Scientist: Which surface does this antibody Fv cover on its target, an HPr domain-containing protein from Planctomycetales?

The target sequence is: METGNQPKATRAVEVKNPQGLHLRPGEAFARTASEFKSTIEVISGDRRVDGKSLLDIATLGASQGTQLEIEAHGPDAEVAVEVLAKIVETTSVDELTKEP

The starting design is: VH: QVQLTESGPGLVAPSQSLSITCTVSGFSLTDYNVHWVRQPPGKGLEWLVVITSDGTPYYNSALKSRLSISKDNSKSQVFLKMNSLQTDDTAMYYCARLGMKVYWGQGTTLTVSS VL: DIELTQSPATLSVTPGDSVSLSCRASQSISSFLHWYQQKSHESPRLLIKYAKLSVSGIPSRFSGSGSGTDFTLSINSVETEDFGMYFCQQLYELPYTFGGGTKLEIK

Colleague: It covers a helical surface where hydrophobic side chains lie among charged ones, along with neighboring loops. All structures and binding effects here are computed, not measured. Numbering runs sequentially along each chain, not by an antibody scheme.

Scientist: How does light-chain tyrosine 92 to aspartate, in CDR-L3, fare?

Colleague: Predicted binding is essentially unchanged, so the parent sequence, the best design so far, stays. Aspartate keeps the backbone hydrogen bond to target Lys86 and adds a salt bridge to it. However, light-chain Ser30 loses its hydrogen bond to target Glu82, which may offset the gain.

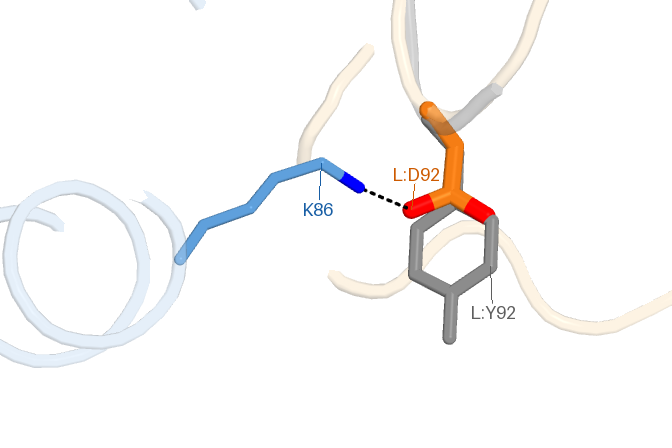
Light-chain tyrosine 92 (gray) to aspartate (orange), with target Lys86 (blue). Dashes in these pictures mark polar contacts in a single prediction; the discussion ignores those that don't recur across predictions.

Scientist: What about light-chain phenylalanine 32 to leucine, in CDR-L1?

Colleague: It is predicted to bind far worse. The ring lies against target Glu82, Val83 and Lys86, whereas leucine reaches only Val83 and Lys86. A broad, flat side chain probably covers this helix better.

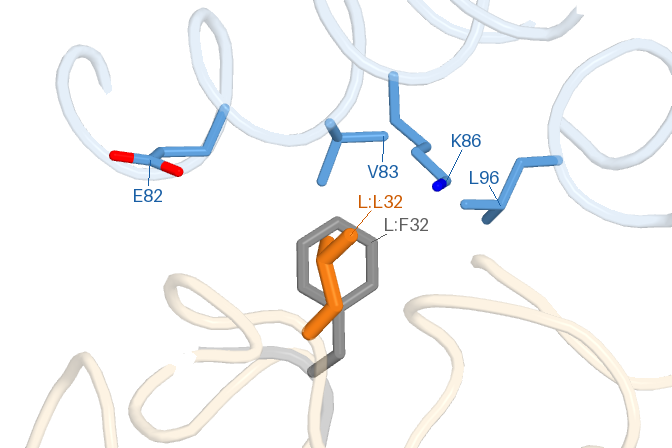
Light-chain phenylalanine 32 to leucine, with target Glu82, Val83 and Lys86.

Scientist: And its neighbor, light-chain serine 31 to lysine?

Colleague: That ranks about level with the parent sequence and is not kept. Serine's hydrogen bond to target Glu82 gives way to packing against Glu78, Val79 and Glu82. Despite its positive charge, lysine forms no salt bridge with either glutamate.

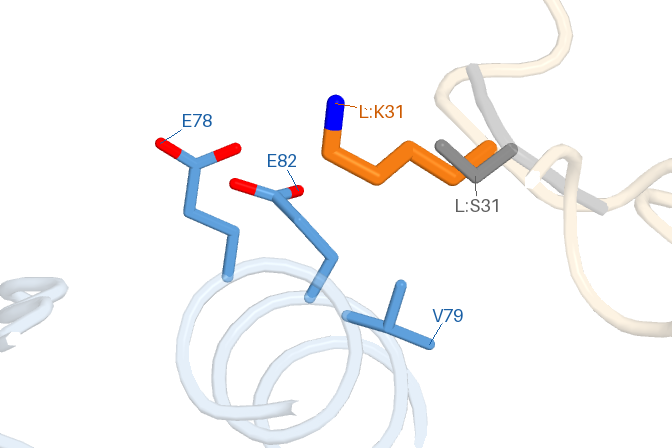
Light-chain serine 31 to lysine, with target Glu78, Val79 and Glu82.

Scientist: What does light-chain leucine 53 to tryptophan do in CDR-L2?

Colleague: Predicted binding is greatly reduced. Leucine nestles against target Phe36, Asp76 and Val79. Tryptophan may be too bulky there, but this variant cannot be placed reliably on the target, so that remains a guess.

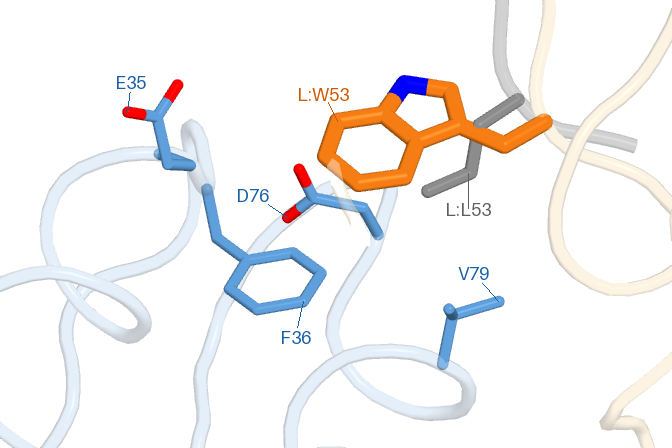
Light-chain leucine 53 to tryptophan, with target Phe36, Asp76 and Val79.

Scientist: And light-chain tyrosine 50 to tryptophan, in the same loop?

Colleague: It scores below the parent sequence. Both rings rest on target Val79 and Val83, so the contacts do not explain the drop.

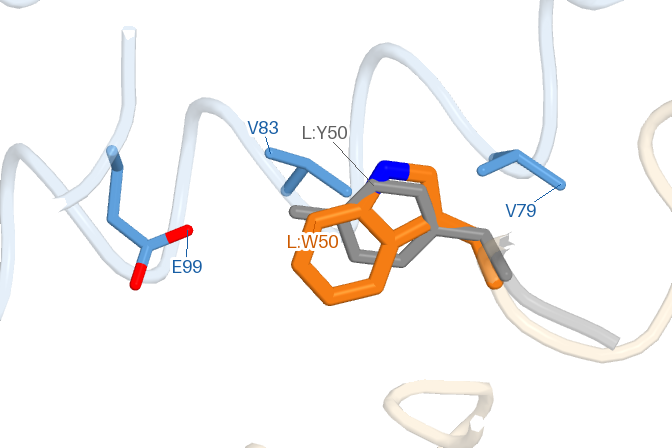
Light-chain tyrosine 50 to tryptophan, with target Val79 and Val83.

Scientist: What comes of heavy-chain tyrosine 58 to isoleucine, in CDR-H2?

Colleague: Predicted binding is improved, and this becomes the parent sequence. Tyrosine only grazes target Val93, and isoleucine has no lasting contact with the target, leaving the gain unexplained.

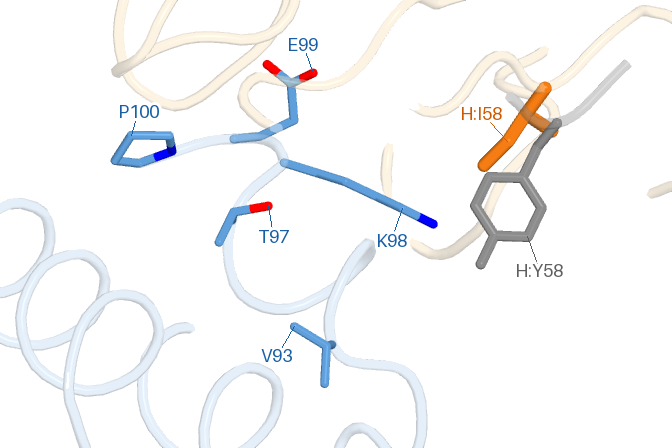
Heavy-chain tyrosine 58 to isoleucine, with target Val93 and Thr97 through Pro100.

Scientist: How about heavy-chain threonine 52 to tryptophan, in CDR-H2, together with light-chain tyrosine 50 to valine?

Colleague: The pair ranks far worse. Threonine brushes target Asp94, while tryptophan leans on target Lys98. Valine retains tyrosine's contact with target Val79 but not Val83. The antibody also shifts, and light-chain Leu53 leaves target Asp76. Lost hydrophobic coverage or added bulk could be responsible, and this trial cannot separate them.

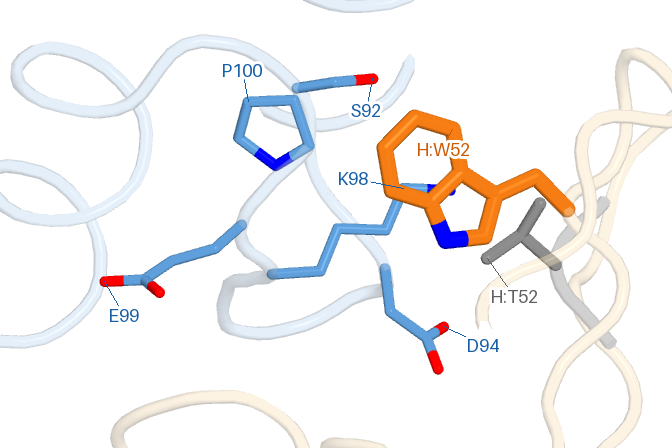
Heavy-chain threonine 52 to tryptophan, with target Asp94 and Lys98.

Scientist: And heavy-chain aspartate 31 to tyrosine, in CDR-H1?

Colleague: Predicted binding is about the same, so the parent sequence stands. Aspartate sits near the like charge of target Glu27, which tyrosine merely skims. Removing that possible repulsion seems to offer little.

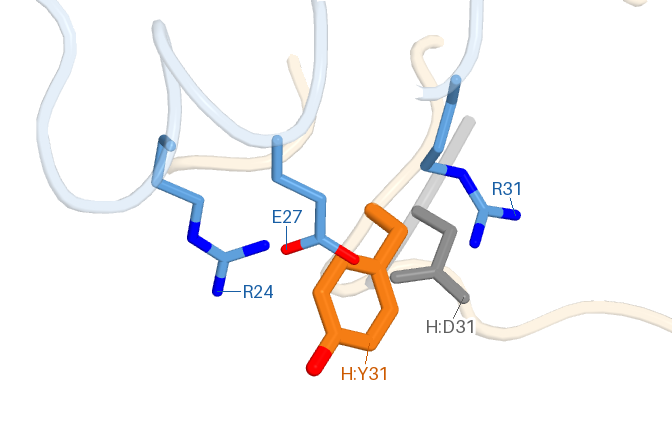
Heavy-chain aspartate 31 to tyrosine, with target Arg24, Glu27 and Arg31.

Scientist: What happens with light-chain serine 31 to leucine?

Colleague: It is predicted to bind better and is carried forward. Leucine trades the hydrogen bond to target Glu82 for packing against Glu78, Val79 and Glu82. Lysine reaches the same residues without benefit, suggesting that a nonpolar side chain better suits the valine and the glutamates' carbon stems. Elsewhere, heavy-chain Asp31 is no longer close to target Glu27.

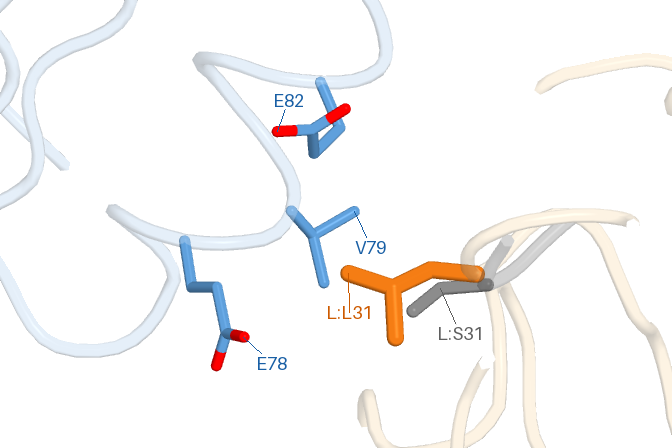
Light-chain serine 31 to leucine, with target Glu78, Val79 and Glu82.

Scientist: What of heavy-chain methionine 100 to leucine, in CDR-H3, with light-chain leucine 91 to aspartate, in CDR-L3?

Colleague: Together they score above the parent sequence, and both are kept. Heavy-chain Leu100 preserves methionine's packing against target Glu35, Phe36 and Pro100, adds Thr32, and forms a backbone-to-backbone hydrogen bond with target Glu99. Light-chain Leu91 has no stable target contact, whereas aspartate makes a salt bridge and a backbone hydrogen bond with target Lys98.

Light-chain Phe32 now meets that lysine too, and heavy-chain Asp31 and Asn33 gain backbone hydrogen bonds to target Arg31 and Glu99, respectively. The pair may anchor the target's C-terminal tail, though this trial credits neither substitution alone.

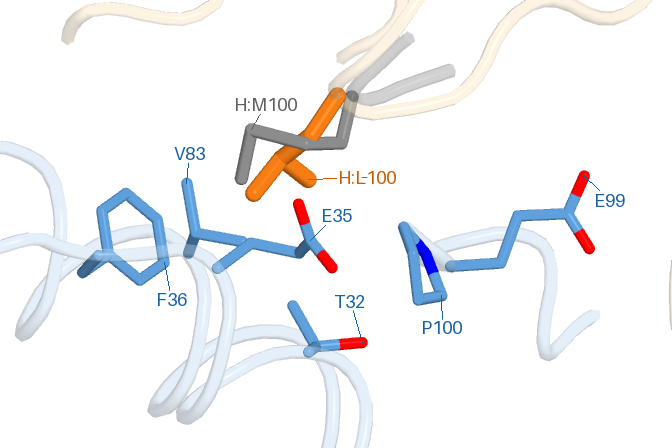
Heavy-chain methionine 100 to leucine, with target Thr32, Glu35, Phe36, Glu99 and Pro100.

Scientist: How does heavy-chain asparagine 33 to glutamine, in CDR-H1, fare alongside heavy-chain leucine 100 to valine?

Colleague: Predicted binding is reduced. Glutamine keeps asparagine's contacts with target Glu99 and adds a hydrogen bond to the backbone of target Thr97. The shorter valine holds only target Glu35, giving up Thr32, Phe36, Pro100 and the backbone bond to Glu99. Those losses may outweigh the gains, which include a salt bridge from heavy-chain Asp31 to target Arg31, but neither substitution is tested alone.

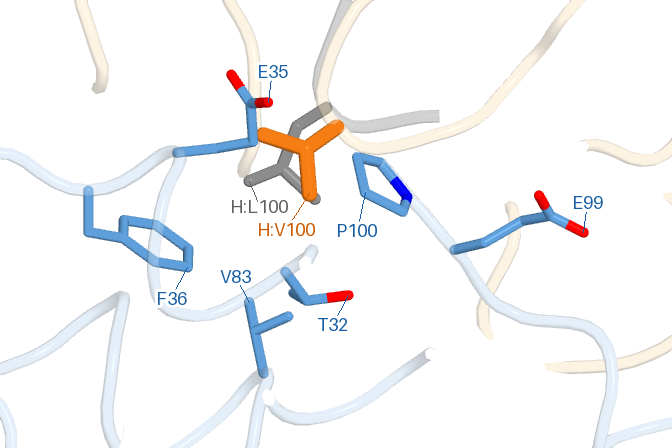
Heavy-chain leucine 100 to valine, with target Thr32, Glu35, Phe36, Glu99 and Pro100.

Scientist: And light-chain aspartate 91 to alanine?

Colleague: It ranks worse. Alanine loses the salt bridge and backbone hydrogen bond with target Lys98. Light-chain Phe32 also releases that lysine, and heavy-chain Asp31 and Tyr32 lose their hydrogen bonds to target Arg31. This single substitution suggests that the aspartate contributes in its own right, probably by holding the lysine in place.

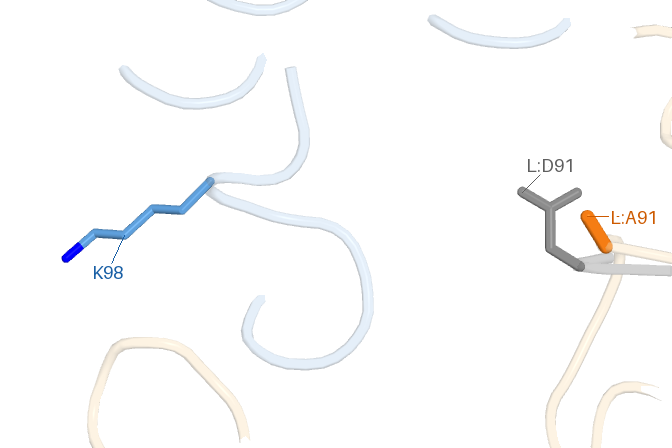
Light-chain aspartate 91 to alanine, with target Lys98.

Scientist: What about heavy-chain isoleucine 58 to asparagine?

Colleague: That is predicted to bind worse. In the current parent sequence, isoleucine lightly touches target Asp94 and Glu95, while asparagine brushes only Asp94. Such faint contacts do not account for the preference.

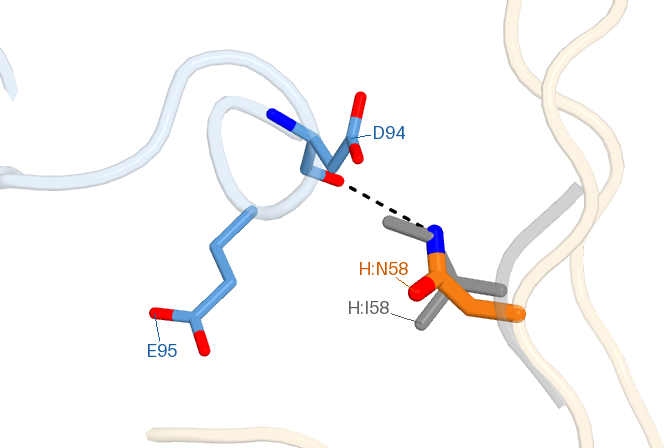
Heavy-chain isoleucine 58 to asparagine, with target Asp94 and Glu95.

Scientist: Where does light-chain leucine 94 to aspartate, in CDR-L3, land?

Colleague: It scores below the parent sequence. Leucine only grazes target Thr97. Aspartate gains a salt bridge with target Lys98 but approaches the negative charge of target Glu95. Heavy-chain contacts also rearrange, gaining a hydrogen bond to target Thr97 while CDR-H1 loses those to target Arg31 and Glu99. Repulsion and rearrangement plausibly cost more than the bridge provides.

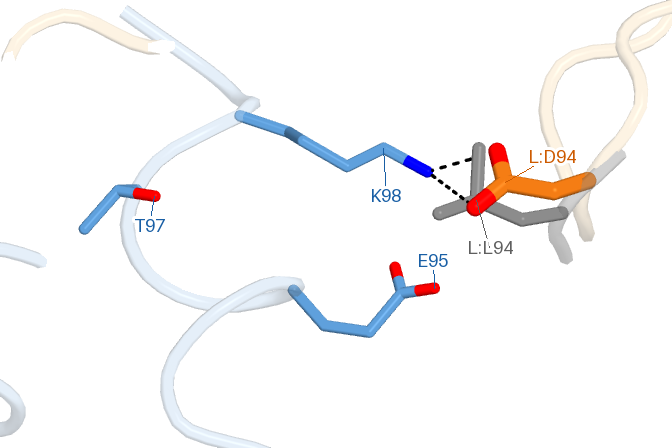
Light-chain leucine 94 to aspartate, with target Glu95, Thr97 and Lys98.

Scientist: What follows from heavy-chain glycine 99 to asparagine plus heavy-chain lysine 101 to threonine, both in CDR-H3?

Colleague: Predicted binding is sharply reduced. Asparagine presses against target Glu99, which glycine scarcely reaches, but threonine cannot keep lysine's salt bridge with target Glu35. Heavy-chain Leu100 also loses its backbone bond to target Glu99, and hydrogen bonds to target Arg31 and Glu82 drop away. The loop may need glycine's flexibility, lysine's charge, or both.

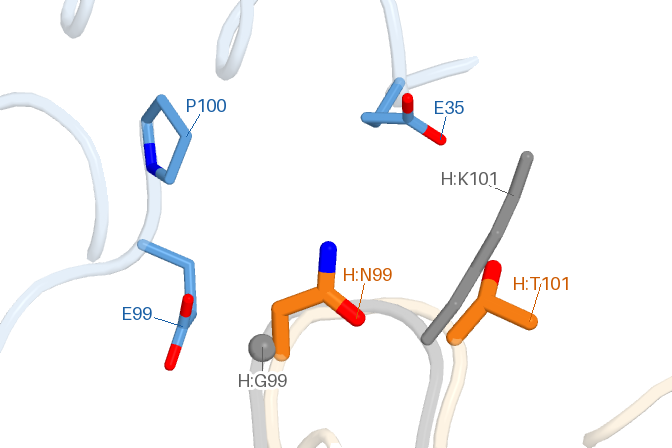
Heavy-chain glycine 99 to asparagine and lysine 101 to threonine, with target Glu35, Glu99 and Pro100.

Scientist: And heavy-chain lysine 101 to valine by itself?

Colleague: It ranks worse. The salt bridge with target Glu35 disappears, leaving valine in faint contact with target Pro100. That points to a benefit from positive charge here.

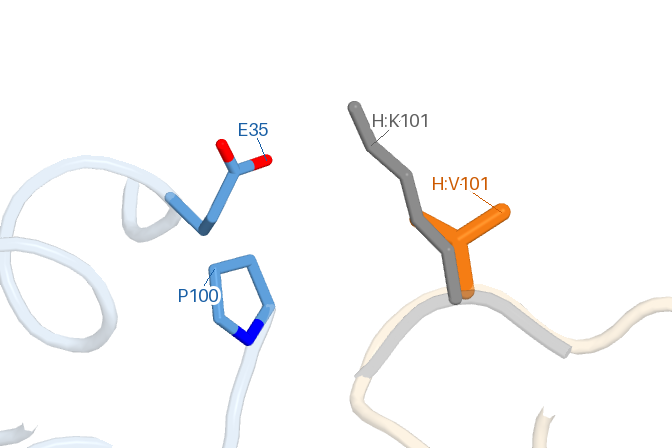
Heavy-chain lysine 101 to valine, with target Glu35 and Pro100.

Scientist: Which design ranks best overall?

Colleague: The one combining heavy-chain tyrosine 58 to isoleucine and methionine 100 to leucine with light-chain serine 31 to leucine and leucine 91 to aspartate. It is predicted to bind far better than the starting design, and its interface is modelled with confidence.

Its sequence is: VH: QVQLTESGPGLVAPSQSLSITCTVSGFSLTDYNVHWVRQPPGKGLEWLVVITSDGTPIYNSALKSRLSISKDNSKSQVFLKMNSLQTDDTAMYYCARLGLKVYWGQGTTLTVSS VL: DIELTQSPATLSVTPGDSVSLSCRASQSISLFLHWYQQKSHESPRLLIKYAKLSVSGIPSRFSGSGSGTDFTLSINSVETEDFGMYFCQQDYELPYTFGGGTKLEIK

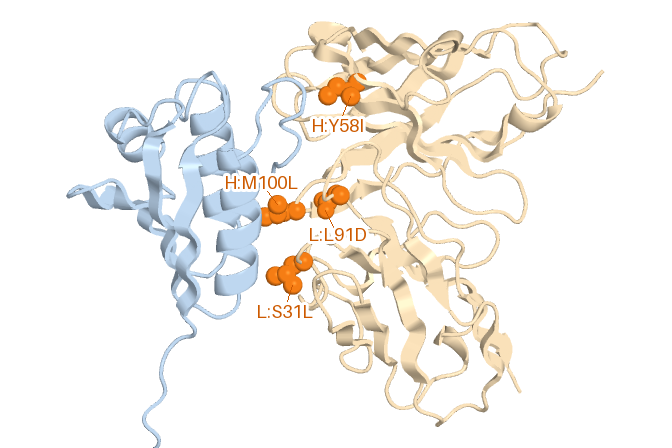
The final complex, with the target pale blue, the antibody pale orange and the substituted side chains as orange spheres.

Scientist: So what does this target want from a binder?

Colleague: The predictions favor hydrophobic coverage around target Val79 and Val83, using leucines at light-chain 31 and 53 and the rings of light-chain Phe32 and Tyr50. They favor heavy-chain Leu100 spanning target Thr32, Phe36 and the tail, with complementary charges nearby: heavy-chain Lys101 for target Glu35, and light-chain Asp91 for target Lys98. Isoleucine is preferred at heavy-chain 58, for unclear reasons.

They disfavor tryptophan at light-chain 50 or 53, trading the light-chain Phe32 ring for leucine, removing either of those salt bridges, and placing an acid near target Glu95.